Researcher: The target is Activator of Hsp90 ATPase homologue 1/2-like C-terminal domain-containing protein: MTFDPTGSESQITLTRTIAAPVEDVFAAWTDPALLEQWQADEVETEPFEGGEYRYFMAGDAEDPTDLVVTGRYIEFVENERLVMSWVASVVGDDDGNAEDGEGQIFVLEIDFREVAGGGTSITIVERGLAHADAESRIFSIEAWSQAIEHLAELME

The starting nanobody, numbered sequentially, is: QVQLQESGGGLVQAGGSLRLSCAASGNFSRSKITGWYRQAPGKERELVAGILSDDSLLYADSVKGRFTISRDNAKNTVYLQMNSLKPEDTAVYYCAVYVLRGPSFNIRTEYWGQGTQVTVSS

This is the structural model for those sequences.
Amino acid sequence: MTFDPTGSESQITLTRTIAAPVEDVFAAWTDPALLEQWQADEVETEPFEGGEYRYFMAGDAEDPTDLVVTGRYIEFVENERLVMSWVASVVGDDDGNAEDGEGQIFVLEIDFREVAGGGTSITIVERGLAHADAESRIFSIEAWSQAIEHLAELME
Amino acid sequence: QVQLQESGGGLVQAGGSLRLSCAASGNFSRSKITGWYRQAPGKERELVAGILSDDSLLYADSVKGRFTISRDNAKNTVYLQMNSLKPEDTAVYYCAVYVLRGPSFNIRTEYWGQGTQVTVSS
């Protein structure tokens, strides 16, 4: 897993090869049943260009905070490319709650490419104004690296 | 719940040293990023030093070579050794722990201590 720490364009980039066919890897990003195995506890999607999606992540005893990610498929090219907007928020309606990380808008660009041997190379670019800050880029690299390792375990 | 308590601050002459401690309570079973931040009056809070989940270390340019972050997992405590202190290092120092949430996004829960004052006199 590699990334570009310079961050001059307010973005991060990750590339990973997964030993699975491209149609299976792509479905893991758009099918709620598959997404619920590696991304979130509950997922709803409208898997087409302009469709919306929602991920829910329940809290637990260690961290009781519930989180929601919402967004839209900006580009949807089956088995080739996804562009997704997303915003994460804490589920809570108590005024004065901490808002760190809440409401920050990111755009994910995911390219899928078949590689020799029947595998898939994915390239993820995450853009956002928050990524002007190196700390934000480091946190996103950490989170995506863990998630992509989980995806690879699911697919392979 | 996670609670963080900083200690070790105080008044010190320029060129002196202090060691800050950040003791954490609660159960930390998830991947975490731990950092020391500081905030001088009228300025924004800034990252001073951090430890990533893979034990990689980060330092602000202004403190490289002078400050050392370290961790004692048995005591659930993170330290900031501050040497060759300058008046510009005067600030409230905060410990923060970030617990990564969810498998895929830069989504995290942040825990902050109450801060400890460091004052460096000339």

Modeller: All structures and binding effects here are computed, not measured.

Researcher: In the binder's CDR3, P103 rests against target W38, Q39 and A147, with a backbone hydrogen bond to A147. Is P103→G a help, a hindrance or neither?

Modeller: A large predicted help, so this becomes the working design. Glycine only grazes those residues, but binder F105 gains target Q39 and M57. Removing the rigid ring probably lets the loop settle.

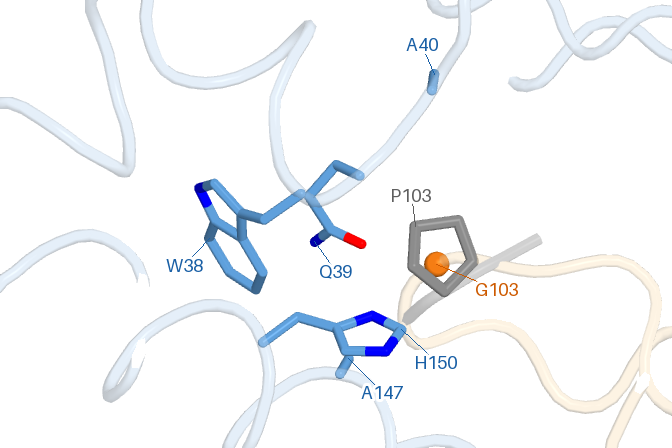
P103→G near target W38, Q39 and A147, with the old side chain gray, the new orange and the target blue. Here and below, any dashes link polar atoms that lie close in one sampled model; the description keeps to bonds found in a majority of the models.

Researcher: Y98 lies against target F139, S104 hydrogen-bonds to target Q39, and T109 to target D63. Would Y98→K, S104→Y and T109→V be a gain or a loss?

Modeller: A predicted loss. K98 forms a salt bridge with target E135 and Y104 reaches H150, but the bonds to Q39 and D63 go. The three effects cannot be separated.

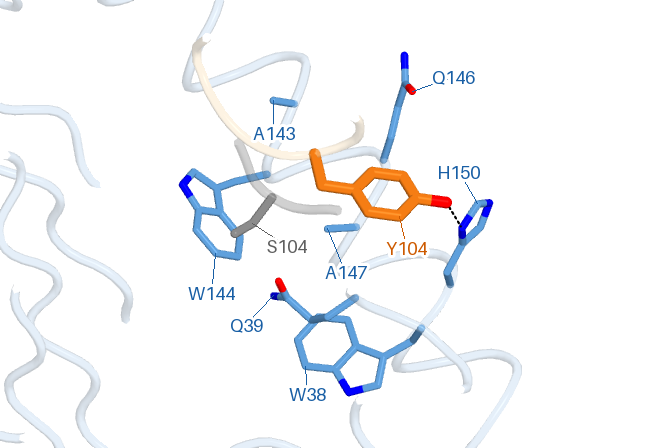
S104→Y near target Q39, Q146 and H150.

Researcher: S31 in CDR1 brushes target Q146. Is S31→H an improvement?

Modeller: No, it is predicted to be on par. Histidine lies more fully against Q146, which apparently adds little. We keep serine.

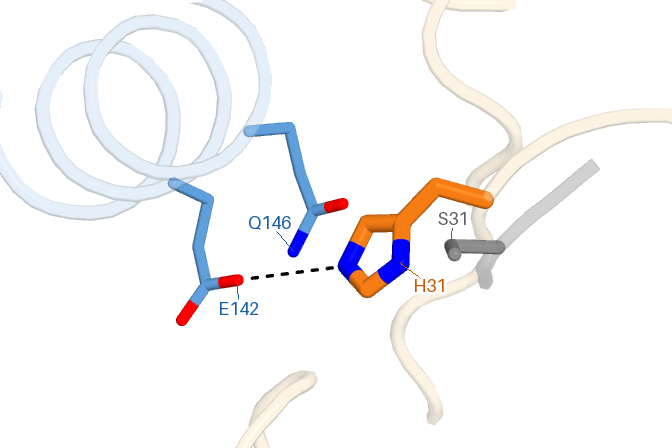
S31→H near target E142 and Q146.

Researcher: R30 pairs with target D60 and E62, I107 touches target L67 and A88, and R108 touches target F139. Your verdict on R30→K, I107→T and R108→K?

Modeller: A hindrance, in the model. K108 keeps F139, but K30 pairs only with D60, and T107 trades L67 for W86. The lost salt bridge or a polar threonine in a hydrophobic patch could be responsible.

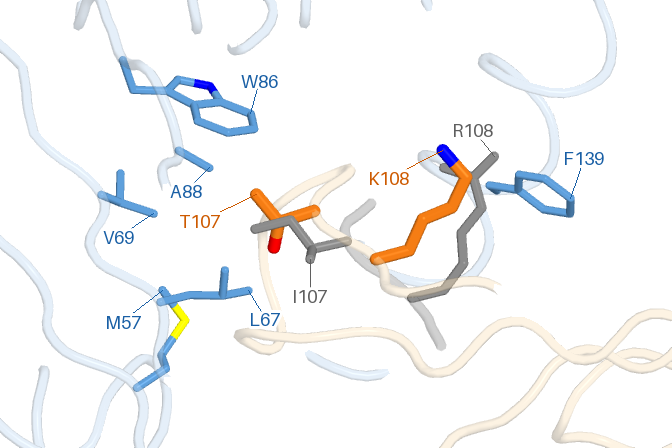
I107→T and R108→K near target L67, W86, A88 and F139.

Researcher: S31 grazes target Q146, L52 in CDR2 grazes target I138 and E142, and S104 bonds to target Q39. Gain or loss for S31→M, L52→F and S104→A?

Modeller: A large predicted loss. F52 makes fuller contact, but M31 finds no steady partner and A104 keeps only its backbone bond to Q39. No single culprit is clear.

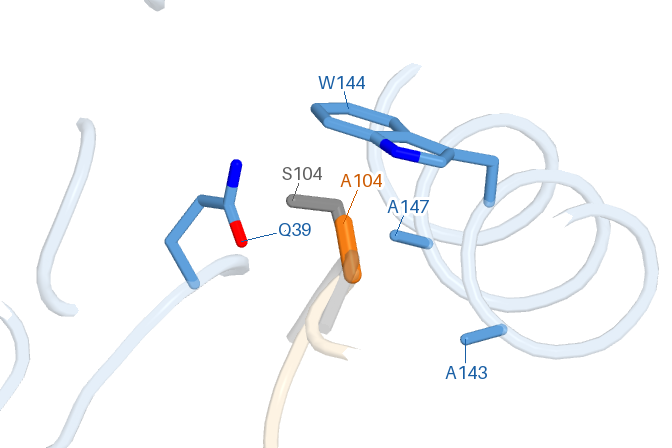
S104→A near target Q39 and W144.

Researcher: K32 in CDR1 has no steady target contact. Does K32→N improve on the working design?

Modeller: No, they are computed to be level, and lysine stays. Asparagine finds no partner either, which probably explains it.

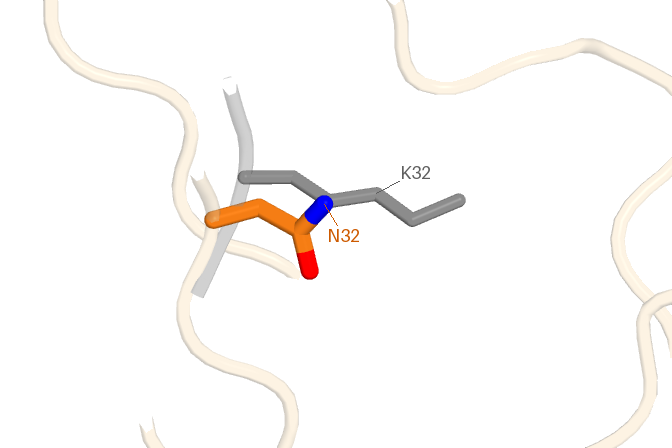
K32→N, with no target residue close enough to draw.

Researcher: Consider S31→H, G102→P and S104→V. S31 skims target Q146, G102 skims target Q39 and M57, and S104 bonds to Q39. Help or hindrance?

Modeller: A predicted help, and all three carry forward. The pose shifts: P102 bonds to target Q39 through its backbone and touches A147, V104 moves onto M57 and A88, and H31 bonds to Q146. Histidine alone was neutral, so I suspect the CDR3 pair, with proline shaping the turn and valine covering a hydrophobic surface.

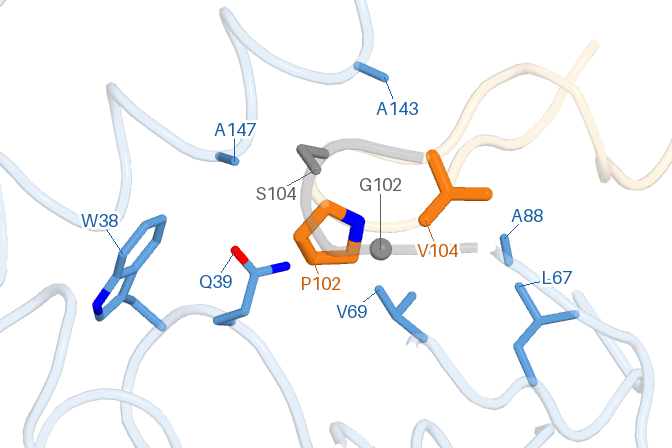
S104→V and G102→P near target Q39, A88 and A147, with the old binder laid onto the new pose.

Researcher: K32 now grazes target Q146, and Y98 sits on target F139. Would K32→N with Y98→F be a gain?

Modeller: A predicted gain, and both are kept. F98 stays on F139, while N32 has no steady contact. K32→N was neutral in the earlier pose, so shedding a hydroxyl beside an aromatic ring may be what matters, though no new contact explains the result.

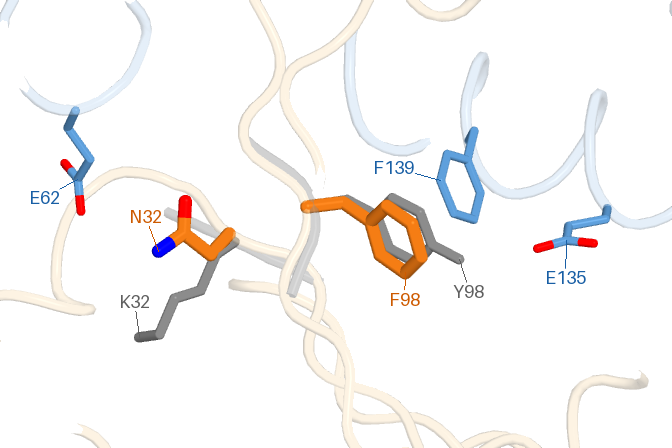
Y98→F and K32→N, shown with target E62, E135 and F139.

Researcher: I33 touches target F139 and E142, L58 touches target I138, and F105 now lies against target F106, H131 and S136, among others. Is the mutant with I33→V, L58→Y and F105→G an improvement?

Modeller: Yes, a predicted improvement, and our new working design. V33 keeps both partners, Y58 extends to target A134, and G105 makes only light contact. Binder L47 and L52 gain target E135 and I138. Removing the phenyl ring may let the binder sit closer to that helix, but no substitution is isolated.

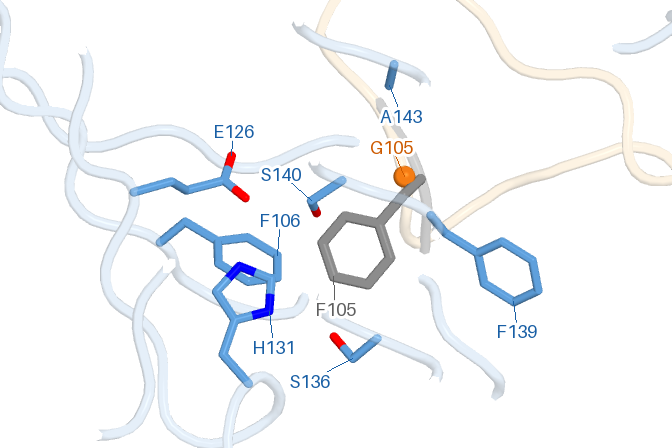
F105→G near target F106, S136, F139 and S140.

Researcher: L100 touches target F139 and E142, G105 skims target F139, S140 and A143, and N106 touches target F106. How do you judge L100→Y, G105→K and N106→Y?

Modeller: A large predicted hindrance. Y100 bonds to the backbone of target F139, K105 pairs with E126, and Y106 reaches L67 and A88. However, the pose shifts and binder F28 and S29 lose target E62. The added bulk seems to displace the binder.

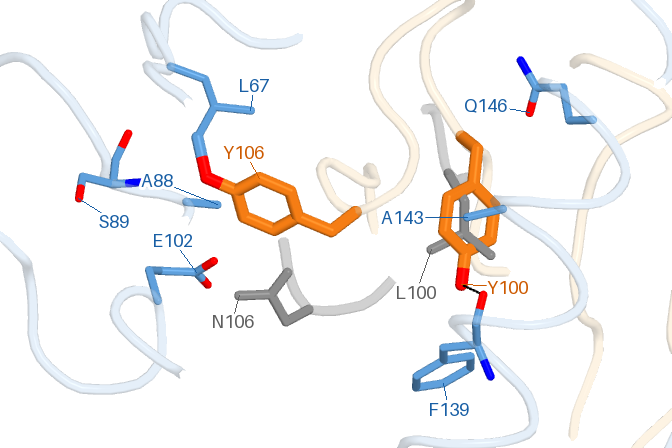
N106→Y and L100→Y near target L67, A88 and F139, with the old binder laid onto the new pose.

Researcher: R101 forms a salt bridge with target D63 and bonds to the backbone of M57, D63 and T65. Is R101→S a gain or a loss?

Modeller: Neither, by prediction, so arginine stays. Serine retains a hydrogen bond to D63, and binder R30 picks up the salt bridge, which may compensate.

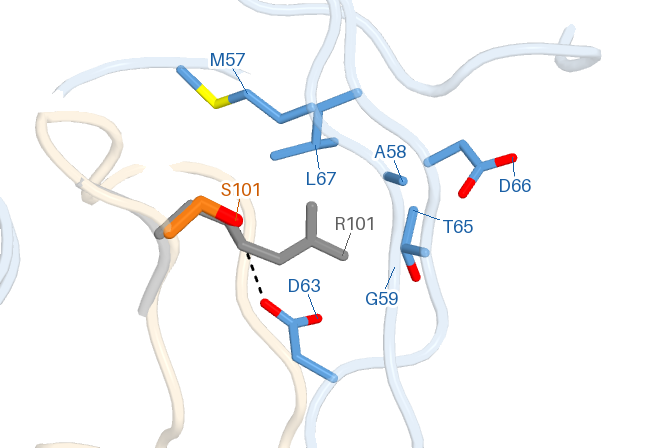
R101→S near target M57, D63 and T65.

Researcher: Y58 covers target A134 and I138, G103 makes backbone bonds to target W86 and A143, and R108 touches target F139. Do Y58→L, G103→F and R108→I improve things?

Modeller: No, the model sees a big step backward. I108 keeps F139, but L58 loses A134. F103 lodges among target Y55, V69 and W144, while the bond to W86 and binder P102's bond to target Q39 vanish. Filling that pocket may distort the turn.

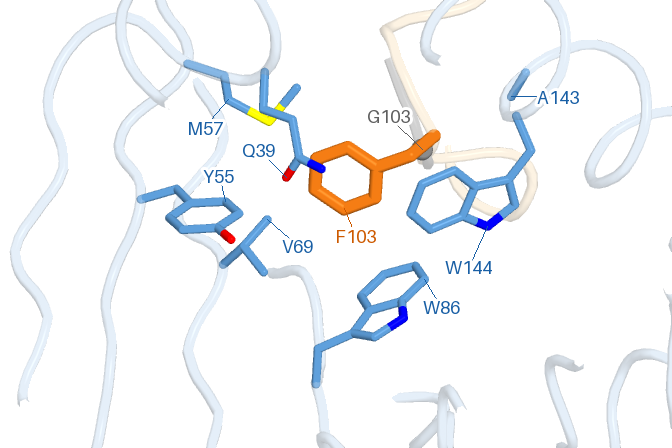
G103→F near target Y55, V69, W86 and W144.

Researcher: R101 grips the target's D63 loop, G103 bonds to target W86 and A143, and Y111 bonds to target E62's backbone. Your verdict on R101→I, G103→L and Y111→F?

Modeller: A large hindrance, as modelled. I101 keeps only target L67, and F111, lacking the hydroxyl, loses its bond. L103 adds hydrophobic contacts but gives up the W86 bond. Both the acidic loop contacts and the turn probably suffer.

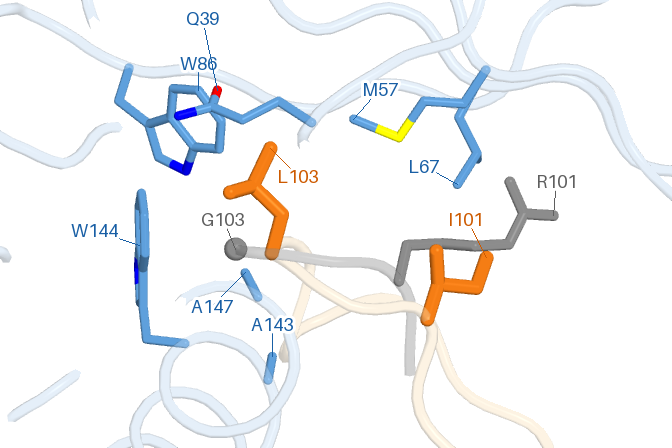
R101→I and G103→L near target M57, L67, W86 and W144.

Researcher: V99 touches target D63, and I107 lies along target L67, A88, S89 and V90. With G103 holding its backbone bonds, would V99→M, G103→F and I107→T be a gain?

Modeller: A large predicted loss. M99 merely grazes target E62, T107 keeps only L67, and F103 enters the pocket but loses both bonds. Again, more contact at 103 seems a poor exchange for backbone geometry.

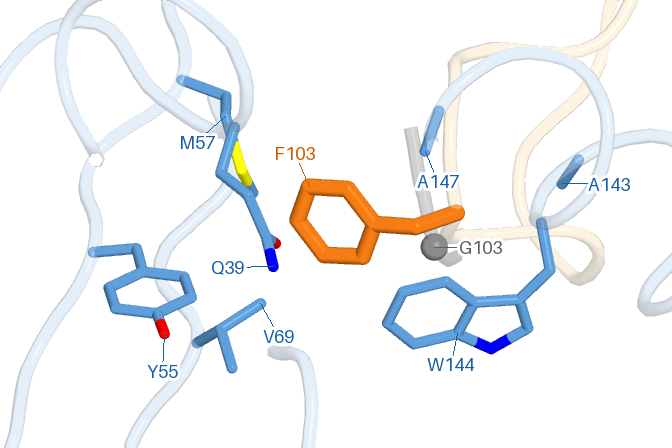
G103→F near target Y55, M57, V69 and W144.

Researcher: F98 rests on target F139, which G105 grazes. Is F98→W with G105→L an improvement?

Modeller: No, a predicted step backward. W98 retains F139, and L105 adds target F106 and S136. The contacts don't explain it, though crowding around F139 is plausible.

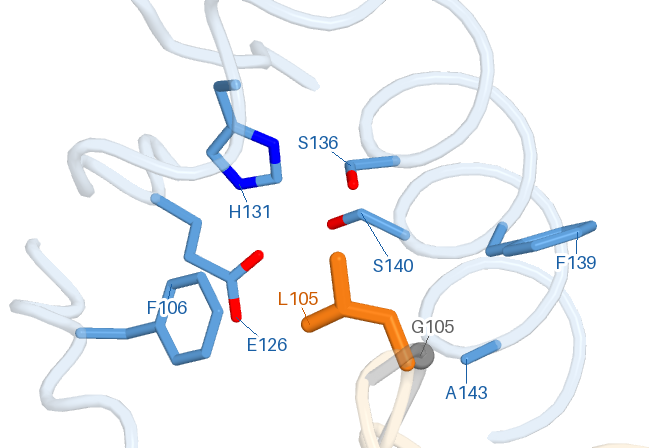
G105→L near target F106, S136 and F139.

Researcher: I107 spans target L67 and A88 through V90. Does I107→L help or hinder?

Modeller: Neither, according to the prediction, and isoleucine stays. Leucine covers the same patch and adds target E102, while binder V104 loses L67. Either hydrophobic shape seems to suit.

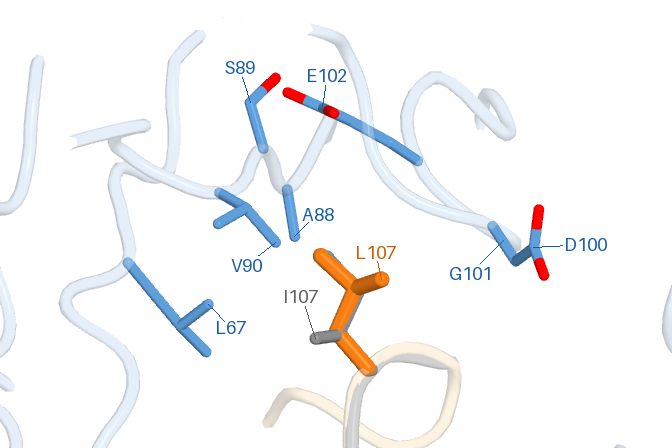
I107→L near target L67, A88, V90 and E102.

Researcher: V33 touches target F139 and E142, G103 bonds to target W86 and A143, and G105 skims target S140. Gain or loss for V33→F, G103→S and G105→I?

Modeller: A predicted loss. F33 swaps target E142 for I138, S103 bonds to Q39 instead of W86, and I105 reaches F106. Contacts with target E62 also thin out. Enlarging the glycines may again disturb the fit, though F33 could contribute.

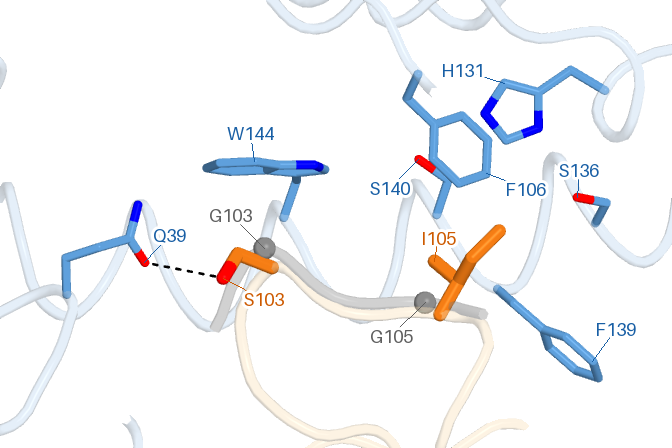
G103→S and G105→I near target Q39, F106, F139 and W144.

Researcher: Which design is best overall?

Modeller: The working design, predicted to bind far better than the start. It carries S31→H, K32→N, I33→V, L58→Y, Y98→F, G102→P, P103→G, S104→V and F105→G: QVQLQESGGGLVQAGGSLRLSCAASGNFSRHNVTGWYRQAPGKERELVAGILSDDSLYYADSVKGRFTISRDNAKNTVYLQMNSLKPEDTAVYYCAVFVLRPGVGNIRTEYWGQGTQVTVSS

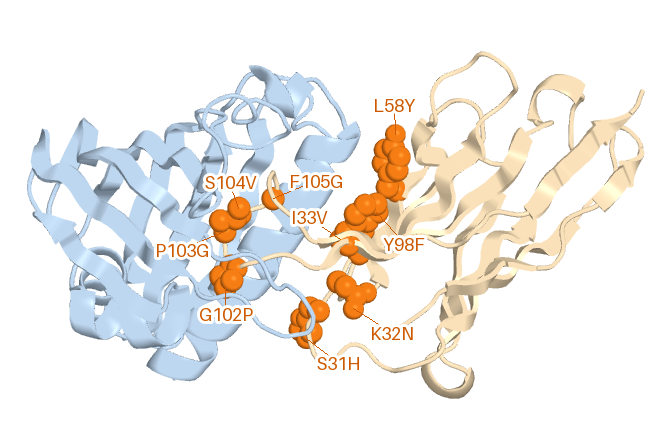
The final complex, with the target pale blue, the binder pale orange and the changed side chains as orange spheres.

Researcher: What does this target want from a binder?

Modeller: The predictions favor a compact CDR3 turn of P102, G103, V104 and G105, whose backbone bonds to target Q39, W86 and A143. Glycine at 103 has the clearest support. Binder V104 and isoleucine or leucine at 107 cover the hydrophobic patch at target L67 and A88.

Along the target helix, binder V33, F98 and L100 offer nonpolar side chains to F139, Y58 covers A134 and I138, and Y37 and S53 hydrogen-bond to E135 and E142. The acidic target loop from D60 to D63 suits positive charges and hydrogen-bond donors at binder S29, R30, R101, T109 and Y111, although serine can serve at 101.

The predictions argue against enlarging either glycine, putting threonine at 107, or stripping polar partners from that loop, though those substitutions all came in combinations. Extra contacts alone are a poor guide to predicted binding.